# Designing a minibinder against PhoU

The target is PhoU, a phosphate-specific transport system accessory protein from Actinomycetes.

Target sequence: MREIFKQEMQELATGLVTMADHVATAIEKADQSLRERDLQLAEEVIDADDRIDELERQIDDLGISLLARQQPVATDLRIVVSGLRLSATLERMGDLARHVAYVARGRYPEHALTGRMRDVVSEMGAQAVKVGQQVYELLKTHDLSLAAVVEAEDDVLDRLHRESFQVLLDEDESLTRQQVVDAVLLGRYLERFGDHGVSVARRISYLVTGDTANAVHVPMSQDQPGQTSERLG

Starting binder sequence: MSEAEQRRLYRALLRMFIDALRNGDDEVSDEALRGVLEQLLIVDPDLLRRLLRAFADGDDEELRRIYEWAKQQ

This is the structural model for those sequences.
């Protein structure tokens, strides 16, 4: 039983890292497909989302098995519950990347956006790609200083998202209805992607430290020992 | 569909749009959000401008007023 538990916990951790790799790849390709009008990349993102969904299902099954058969307590329970929540968050991030790719595919061979609106959405895309790469590295390393960086940049996509609405207002007579729709949806997808990335960082900080209240202000060592006392976020 | 039924549908869609953008609510499908936005662009572009300005400015009070107006109808 102890041997099976350790094996299943390792499978959980490996599955999450693999999911995050797919998510980081998905947002990178989705952003590139939009910027470069690359139909093939857009199709690759859309087709690859099935893999992210399958990984989530495998992690869910594994987490249920861990909870039902191993009856984890304290730190181990915290790890399994966090793993299930991380899996759901990563699946949402993959789905948001897929929707960016849908816009790119739907407008091919045209650019979805032009002018100032394209510039703002490109900045949002670059930040989302950065977040996806940081989430992947964070899940590999549990680096609390990286988690603190991700959380500290929480407002970047929110500010850009608000700026995108200002550009829509400034440019409204020069934009087509399709461009307005695409700008609003792309802004939402990219902001939500970043917000989910911050949620990942907070969850990792909770997992390592057991203290969600301090995750933004205090970098924690990755070698922090497991805790026997209960901490609820 | 009667005019009264059309107004009720429009206002329900308006509330869904505000919820989707304000709260990051994933319960609203992307196809529903696209449809609401397309309807607002056709039917009431001035209201859409008010919403975009309220979002741009972080004017939560204005968003709340529009939401409550739509809720009461």
């Amino acid at each position: 039983m102890r041997e099976i538990f350790k094996q299943e916990m390792q499978e959980l951790a490996t599955g999450l890292v693999t999911m995050a790799d797919h998510v980081a790849t998905a947002i990178e390709k989705a952003d590139q497909s939009l910027r470069e009008r690359d139909l093939q990349l857009a199709e690759e993102v859309i087709d690859a989302d099935d893999r992210i969904d399958e990984l989530e299902r495998q992690i869910d099954d594994l987490g249920i098995s861990l909870l039902a058969r191993q009856q984890p307590v304290a730190t181990d329970l915290r790890i399994v519950v966090s793993g299930l929540r991380l899996s759901a968050t990563l699946e949402r991030m993959g789905d948001l990347a897929r929707h960016v790719a849908y816009v790119a595919r739907g407008r091919y061979p045209e650019h979805a956006l032009t002018g100032r609106m394209r510039d703002v959405v490109s900045e949002m895309g670059a930040q989302a790609v950065k977040v996806g790469q940081q989430v992947y590295e964070l899940l590999k390393t549990h680096d609390l200083s990286l988690a603190a960086v991700v959380e500290a940049e929480d407002d970047v996509l929110d500010r850009l998202h608000r700026e995108s609405f200002q550009v829509l207002l400034d440019e409204d007579e020069s934009l087509t209805r399709q461009q307005v729709v695409d700008a609003v949806l792309l802004g939402r997808y990219l902001e939500r992607f970043g917000d989910h990335g911050v949620s990942v960082a907070r969850r990792i900080s909770y997992l390592v430290t057991g203290d969600t209240a301090n995750a933004v202000h205090v970098p924690m060592s990755q070698d922090q020992p497991g805790q026997t006392s209960e901490r609820l976020g | 569909m009667s005019e009264a039924e059309q107004r009720r549908l429009y206002r329900a869609l308006l509330r869904m749009f505000i919820d989707a953008l304000r709260n990051g609510d994933d319960e609203v499908s992307d196809e529903a959000l696209r449809g609401v936005l397309e309807q607002l662009l056709i039917v009431d572009p001035d209201l859409l401008r008010r919403l975009l300005r309220a979002f741009a400015d972080g004017d939560d009070e204005e968003l709340r007023r529009i939401y409550e107006w739509a809720k009461q109808q």

Every structure and binding effect described here is a computed prediction, and none has been measured.

## The binder's first loop and helix 3

We begin with G24K, which is predicted to bind better than the starting design. Glycine in this binder loop only grazes target R192. Lysine forms a salt bridge with target D195, and its backbone hydrogen-bonds to R192. These gains presumably outweigh the nearby positive charge of target R231 and the loss of binder R34's salt bridge to target D182. This variant becomes the parent sequence, the best design so far, on which we build.

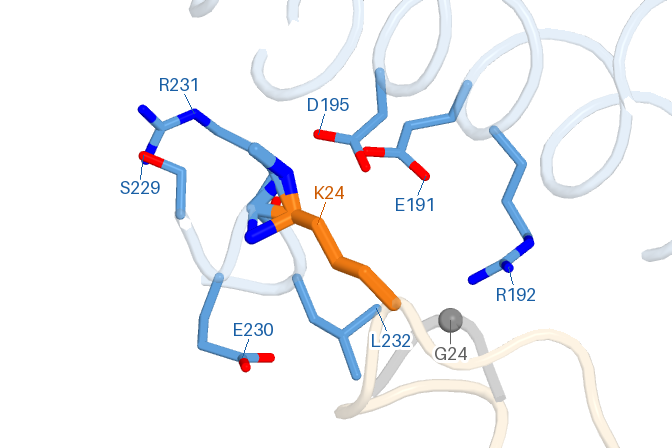
G24K is shown near target E191, R192, D195 and R231, with the old side chain in gray, the new one in orange and target residues in blue. Dashes in these pictures mark polar contacts in a single prediction; the text counts only contacts that most of the models share.

Next comes D25N/L52F, which outperforms the parent sequence in silico. Binder position 25 hardly reaches the target either way. On helix 3, L52 rests on target F165 and L169, while the larger phenylalanine also reaches L168, V180 and V184. Filling this hydrophobic patch is a plausible explanation, although the two mutations arrive together. We keep both.

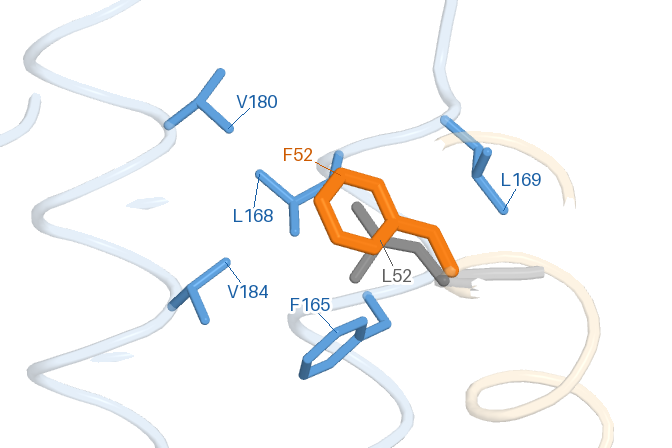
L52F is shown with target F165, L168, L169, V180 and V184.

With E27A/L40M/E61A, predicted binding is about the same. These binder positions, in the loop, helix 2 and helix 4 respectively, make no lasting contact with the target before or after. The parent sequence stays.

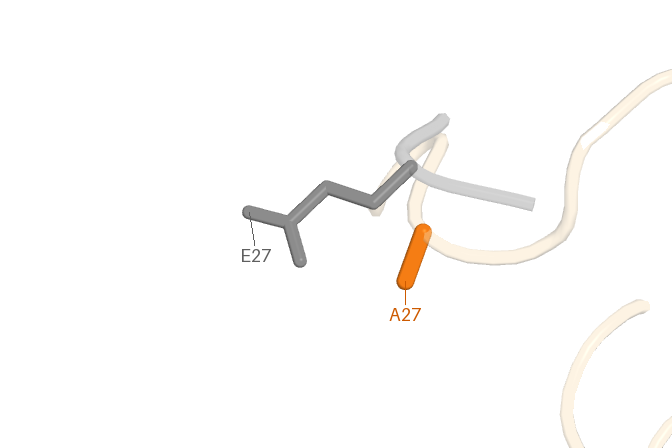
E27A is shown, with no target residue close enough to draw.

R34H/F52H/F55Q is predicted to destabilize the complex severely, and no reliable bound arrangement emerges. In the parent sequence, binder R34 lies against target V181 and L185 and again pairs with D182. Binder F52 covers the hydrophobic patch, and F55 leans on target H161, R162 and F165. Making both phenylalanines polar probably removes much of the nonpolar burial, but we cannot divide the blame among the mutations. We drop them all.

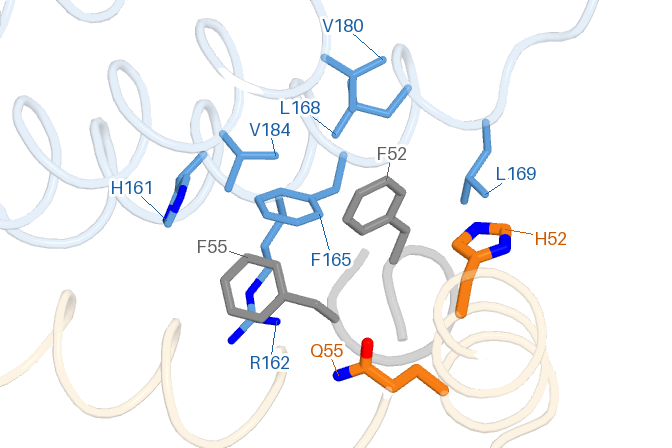
F52H and F55Q, laid onto the earlier design's pose, are shown with target H161, R162, F165, L168, L169, V180 and V184.

## Helix 2 and the neighboring contacts

D26W/R34Y underperforms by a wide margin in silico. In the binder loop, D26 forms a salt bridge with target R192 and a hydrogen bond with H196; tryptophan merely lies against target R188 and R192. On helix 2, tyrosine preserves R34's packing on target V181 and L185 but gives up the salt bridge to D182. Aromatic bulk seems a poor exchange for these polar contacts, though either mutation could dominate. Neither is kept.

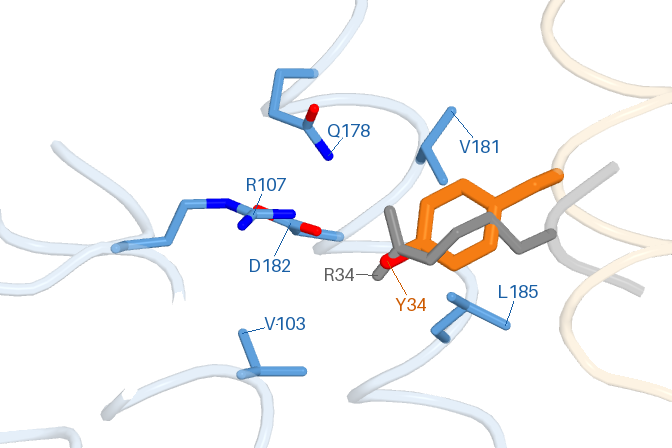
R34Y is shown near target R107, V181, D182 and L185.

Now take L21A/F52K, which is predicted to bind far worse and yields no trustworthy pose. Binder L21, on helix 1, touches target F165, and alanine shortens that reach. Lysine puts a charge where binder F52 sits among the target's nonpolar side chains. Burying a charge is usually expensive, so it is a likely contributor, though it is not tested alone. The parent sequence stands.

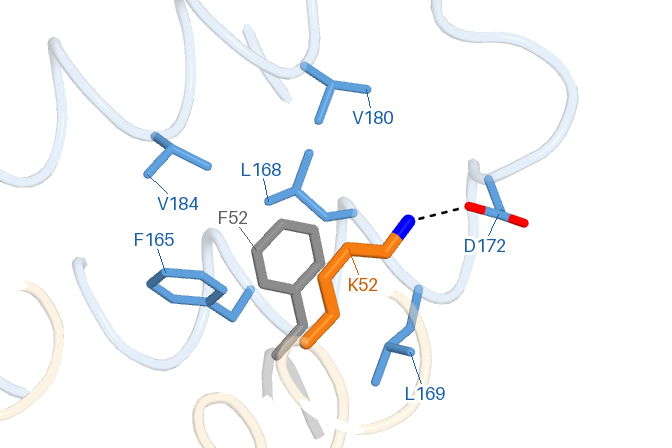
F52K is shown with target F165, L168, L169, D172, V180 and V184.

L41M leaves the predicted stability of the complex essentially unchanged. Leucine on binder helix 2 contacts target V180, and the longer, more flexible methionine touches R177 as well. The added reach brings no evident benefit, so leucine stays.

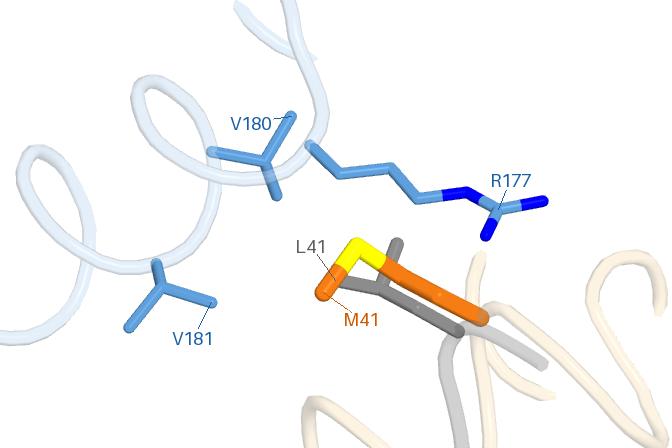
L41M is shown beside target R177, V180 and V181.

## Helix 1 and the outer surface

For L21I, the prediction is a more stable complex. Isoleucine on binder helix 1 retains leucine's contact with target F165 and adds one with R188. Its different branching may fit better between the aromatic ring and the arginine's long side chain. Some packing elsewhere disappears, including binder D30 on target H99, so the contacts only partly explain the result. I21 joins the parent sequence.

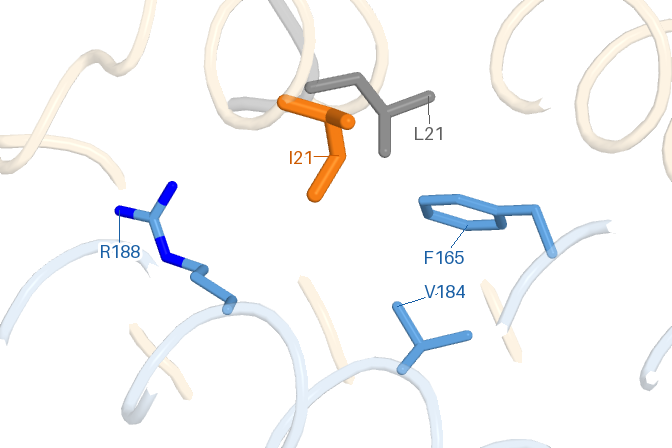
L21I is shown with target F165, V184 and R188.

One position along, R22F is predicted to bind better. The arginine has no steady partner on the target, whereas phenylalanine meets target F165, plausibly burying more of that ring. The surroundings adjust too: binder I21 moves from target F165 to V184, and binder D30 trades hydrogen bonds with target H99 and Y189 for a salt bridge with R92. We carry F22 forward.

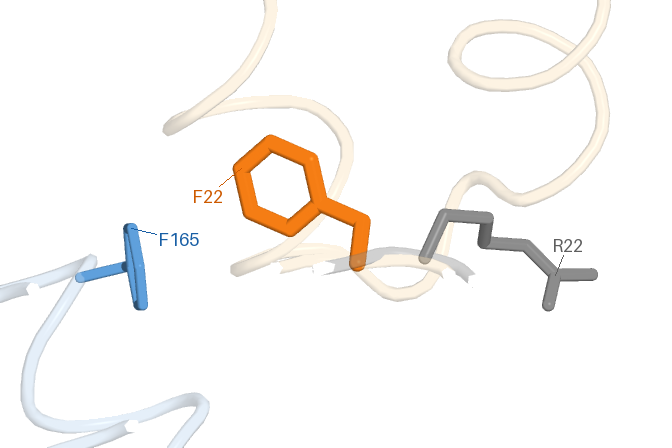
R22F is shown next to target F165.

E61A, now on its own, performs on a par with the parent sequence in silico. Neither glutamate nor alanine at this spot on binder helix 4 engages the target, which fits the lack of effect. We retain glutamate.

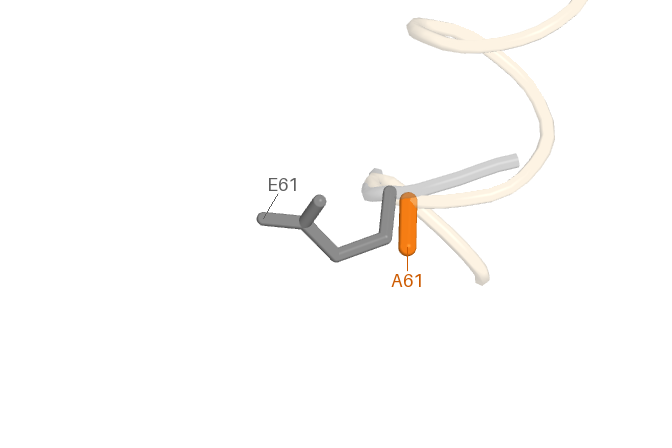
E61A is shown, with no target residue near enough to appear.

## Along helices 2 and 3 and the loop

The variant D30S/E38L/F55Q is predicted to bind worse. On binder helix 2, serine replaces D30's salt bridges to target R92 and R188 with hydrogen bonds to H99 and Y189. Leucine at 38 contacts target R177, where glutamate touched V181. On helix 3, glutamine at 55 keeps target F165 but loses H161 and R162. That shrunken footprint is a reasonable suspect, but the mutations are not separated here, and none is adopted.

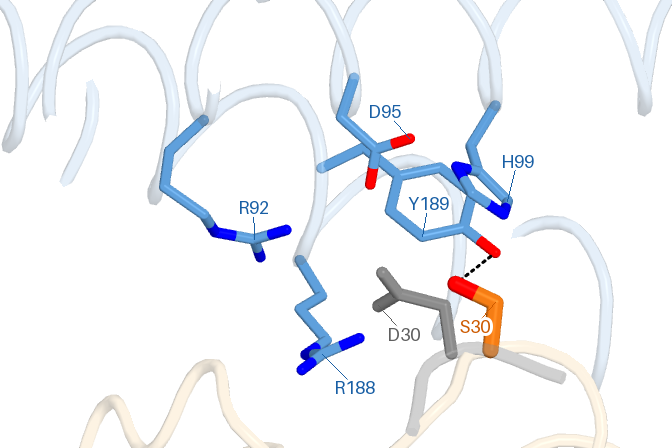
D30S is shown among target R92, D95, H99, R188 and Y189.

F52L, a return to the original residue, is predicted to destabilize the complex greatly. Leucine still touches target F165 and L169 but no longer reaches L168, and a regained salt bridge between binder R49 and target D172 does not make up the difference. This single mutation isolates position 52 and suggests that hydrophobicity alone is insufficient: the patch appears to need the broad aromatic ring. F52 stays.

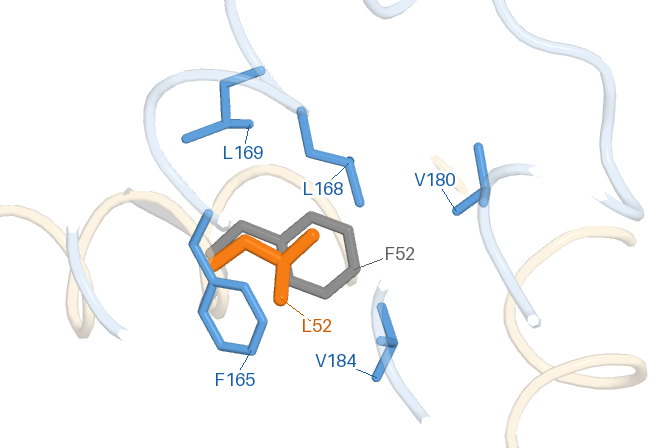
F52L is shown against target F165, L168, L169, V180 and V184.

We revisit L41M in the current parent sequence, and this time it underperforms in silico. Both side chains contact target R177 and V180, so the local contacts do not explain it. Elsewhere, binder D26 loses its packing on target R92, and binder E38 on V181. Methionine offers no predicted advantage in either background, and we keep leucine.

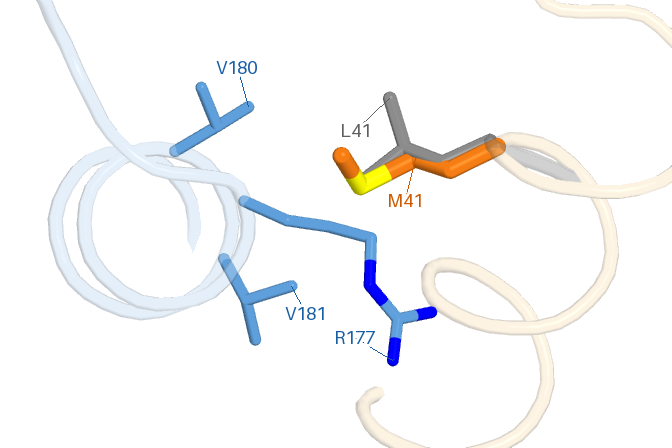
L41M is shown with target R177, V180 and V181.

Reversing a loop charge with K24D gives a variant predicted to bind worse. By now, binder K24 forms salt bridges with target D158 and E191. Aspartate gains one with target R192, but surrenders those of the lysine and brings its negative charge close to E191. Together with the earlier change from glycine, this suggests that a long, positive side chain suits the acidic groups within reach. Lysine is retained.

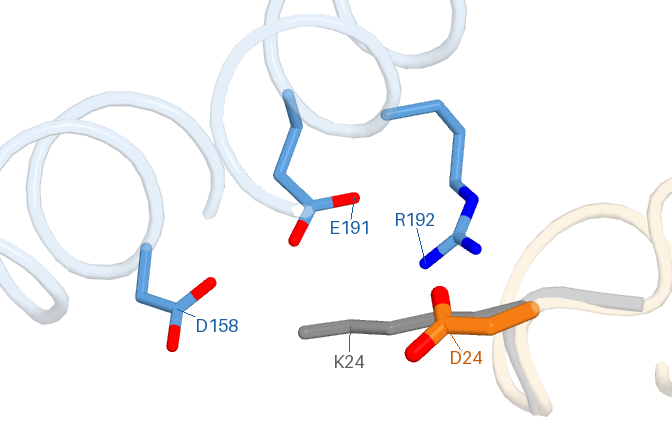
K24D is shown with target D158, E191 and R192.

R49Q makes no appreciable difference to predicted binding. Arginine and glutamine on binder helix 3 both lie against target L169, so the charge appears dispensable in this setting. The parent sequence is unchanged.

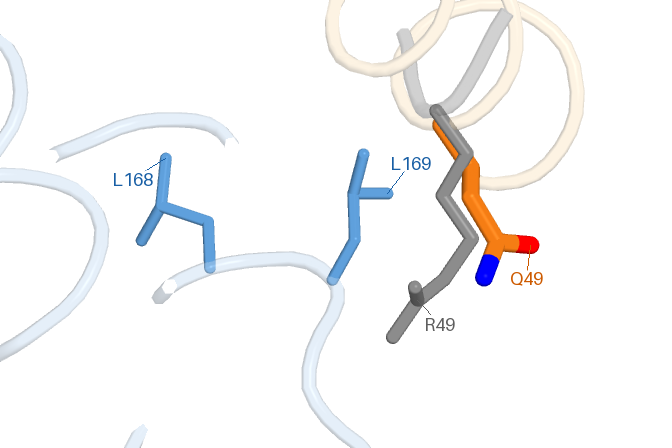
R49Q is shown beside target L168 and L169.

In silico, N23Y/E38L roughly matches the parent sequence. Position 23, on binder helix 1, has no persistent target contact with either residue. Leucine at 38 again exchanges target V181 for R177. We take neither mutation forward, but the result hints that E38L was not the main problem in D30S/E38L/F55Q.

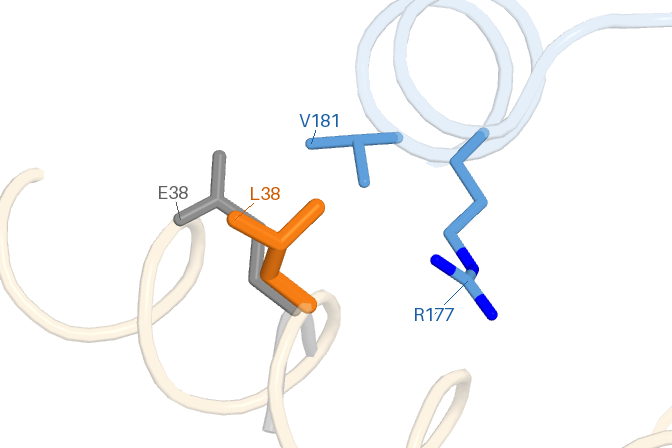
E38L is shown near target R177 and V181.

L14A/D30S/I42E is predicted to stabilize the complex. Position 14, on binder helix 1, stays out of steady contact with the target. Serine at 30 gives up salt bridges to target R92 and R188, but hydrogen-bonds to Y189 and removes a negative charge near D95. At 42, on helix 2, isoleucine only brushes target R177, while glutamate forms a salt bridge with it. That pairing is an attractive explanation, though no mutation is isolated, and D30S has also appeared in a variant that underperformed. All three enter the parent sequence.

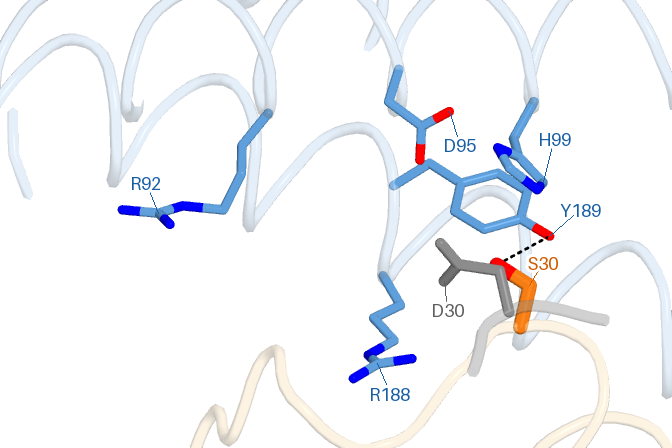
D30S is shown with target R92, D95, H99, R188 and Y189.

With L33P, predicted binding becomes much worse. Binder L33 nestles against target L185 and R188, whereas proline scarcely reaches L185. Proline also lacks the backbone NH that a helix uses for hydrogen bonding, so it may distort helix 2. Consistent with that, binder V28 and S30 lose their hydrogen bonds to target R188 and Y189, respectively. We keep leucine.

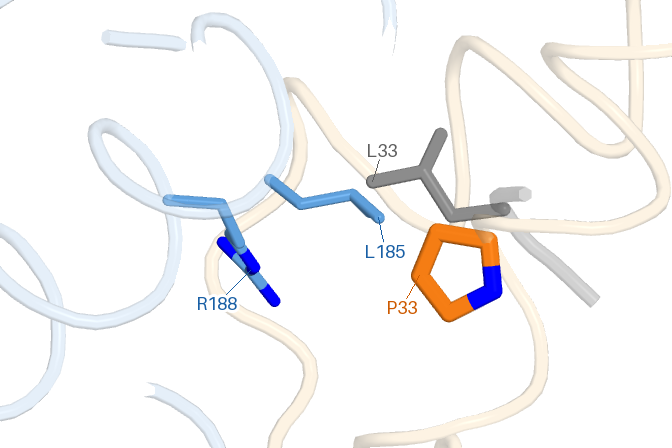
L33P is shown beside target L185 and R188.

## What the PhoU surface asks of a binder

The best design overall carries L14A/L21I/R22F/G24K/D25N/D30S/I42E/L52F. It is predicted to bind far better than the starting design, and its interface is modelled with confidence.

Final binder sequence: MSEAEQRRLYRALARMFIDAIFNKNDEVSSEALRGVLEQLLEVDPDLLRRLFRAFADGDDEELRRIYEWAKQQ

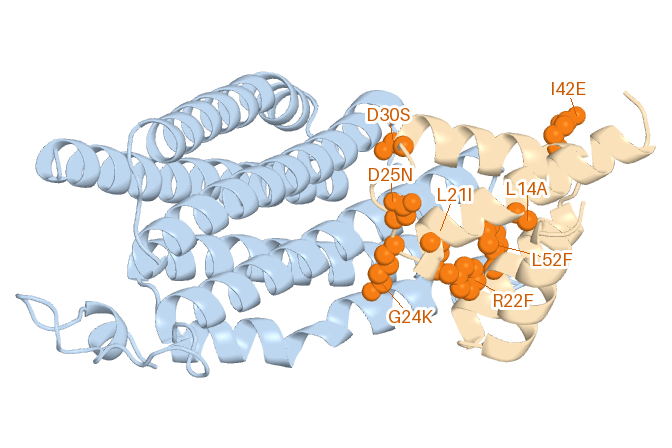
The whole final complex is shown with the target in pale blue, the binder in pale orange and side chains that differ from the start as orange spheres.

The predictions favor a hydrophobic center built around phenylalanine at binder position 52, covering target F165, L168, L169, V180 and V184. Binder F17 and F55 also meet target F165, while binder L33, L37 and L41 line the target helix that runs from R177 to R188. On helix 1, the predictions prefer isoleucine at 21 and phenylalanine at 22, although F22's direct contact does not persist in the final model.

Around that center, they favor polar groups matched to their neighbors. The clearest case is lysine at binder position 24, facing target D158 and E191. With less direct evidence, they support binder D26 toward target R192 and H196, binder E42 toward target R177, and a hydrogen-bonding residue such as serine at 30 toward target Y189. The backbone of the binder loop also holds target R188 through hydrogen bonds.

The predictions argue against leucine at binder position 52, aspartate at 24 and proline at 33, and methionine at 41 is neutral at best. Combined mutations also warn against polar or charged residues at 52, glutamine at 55, and aromatic replacements for D26 and R34 together. The substitutions tried at binder positions 23, 27, 40, 49 and 61 leave predicted binding about where it was, so these look like the places with the most freedom.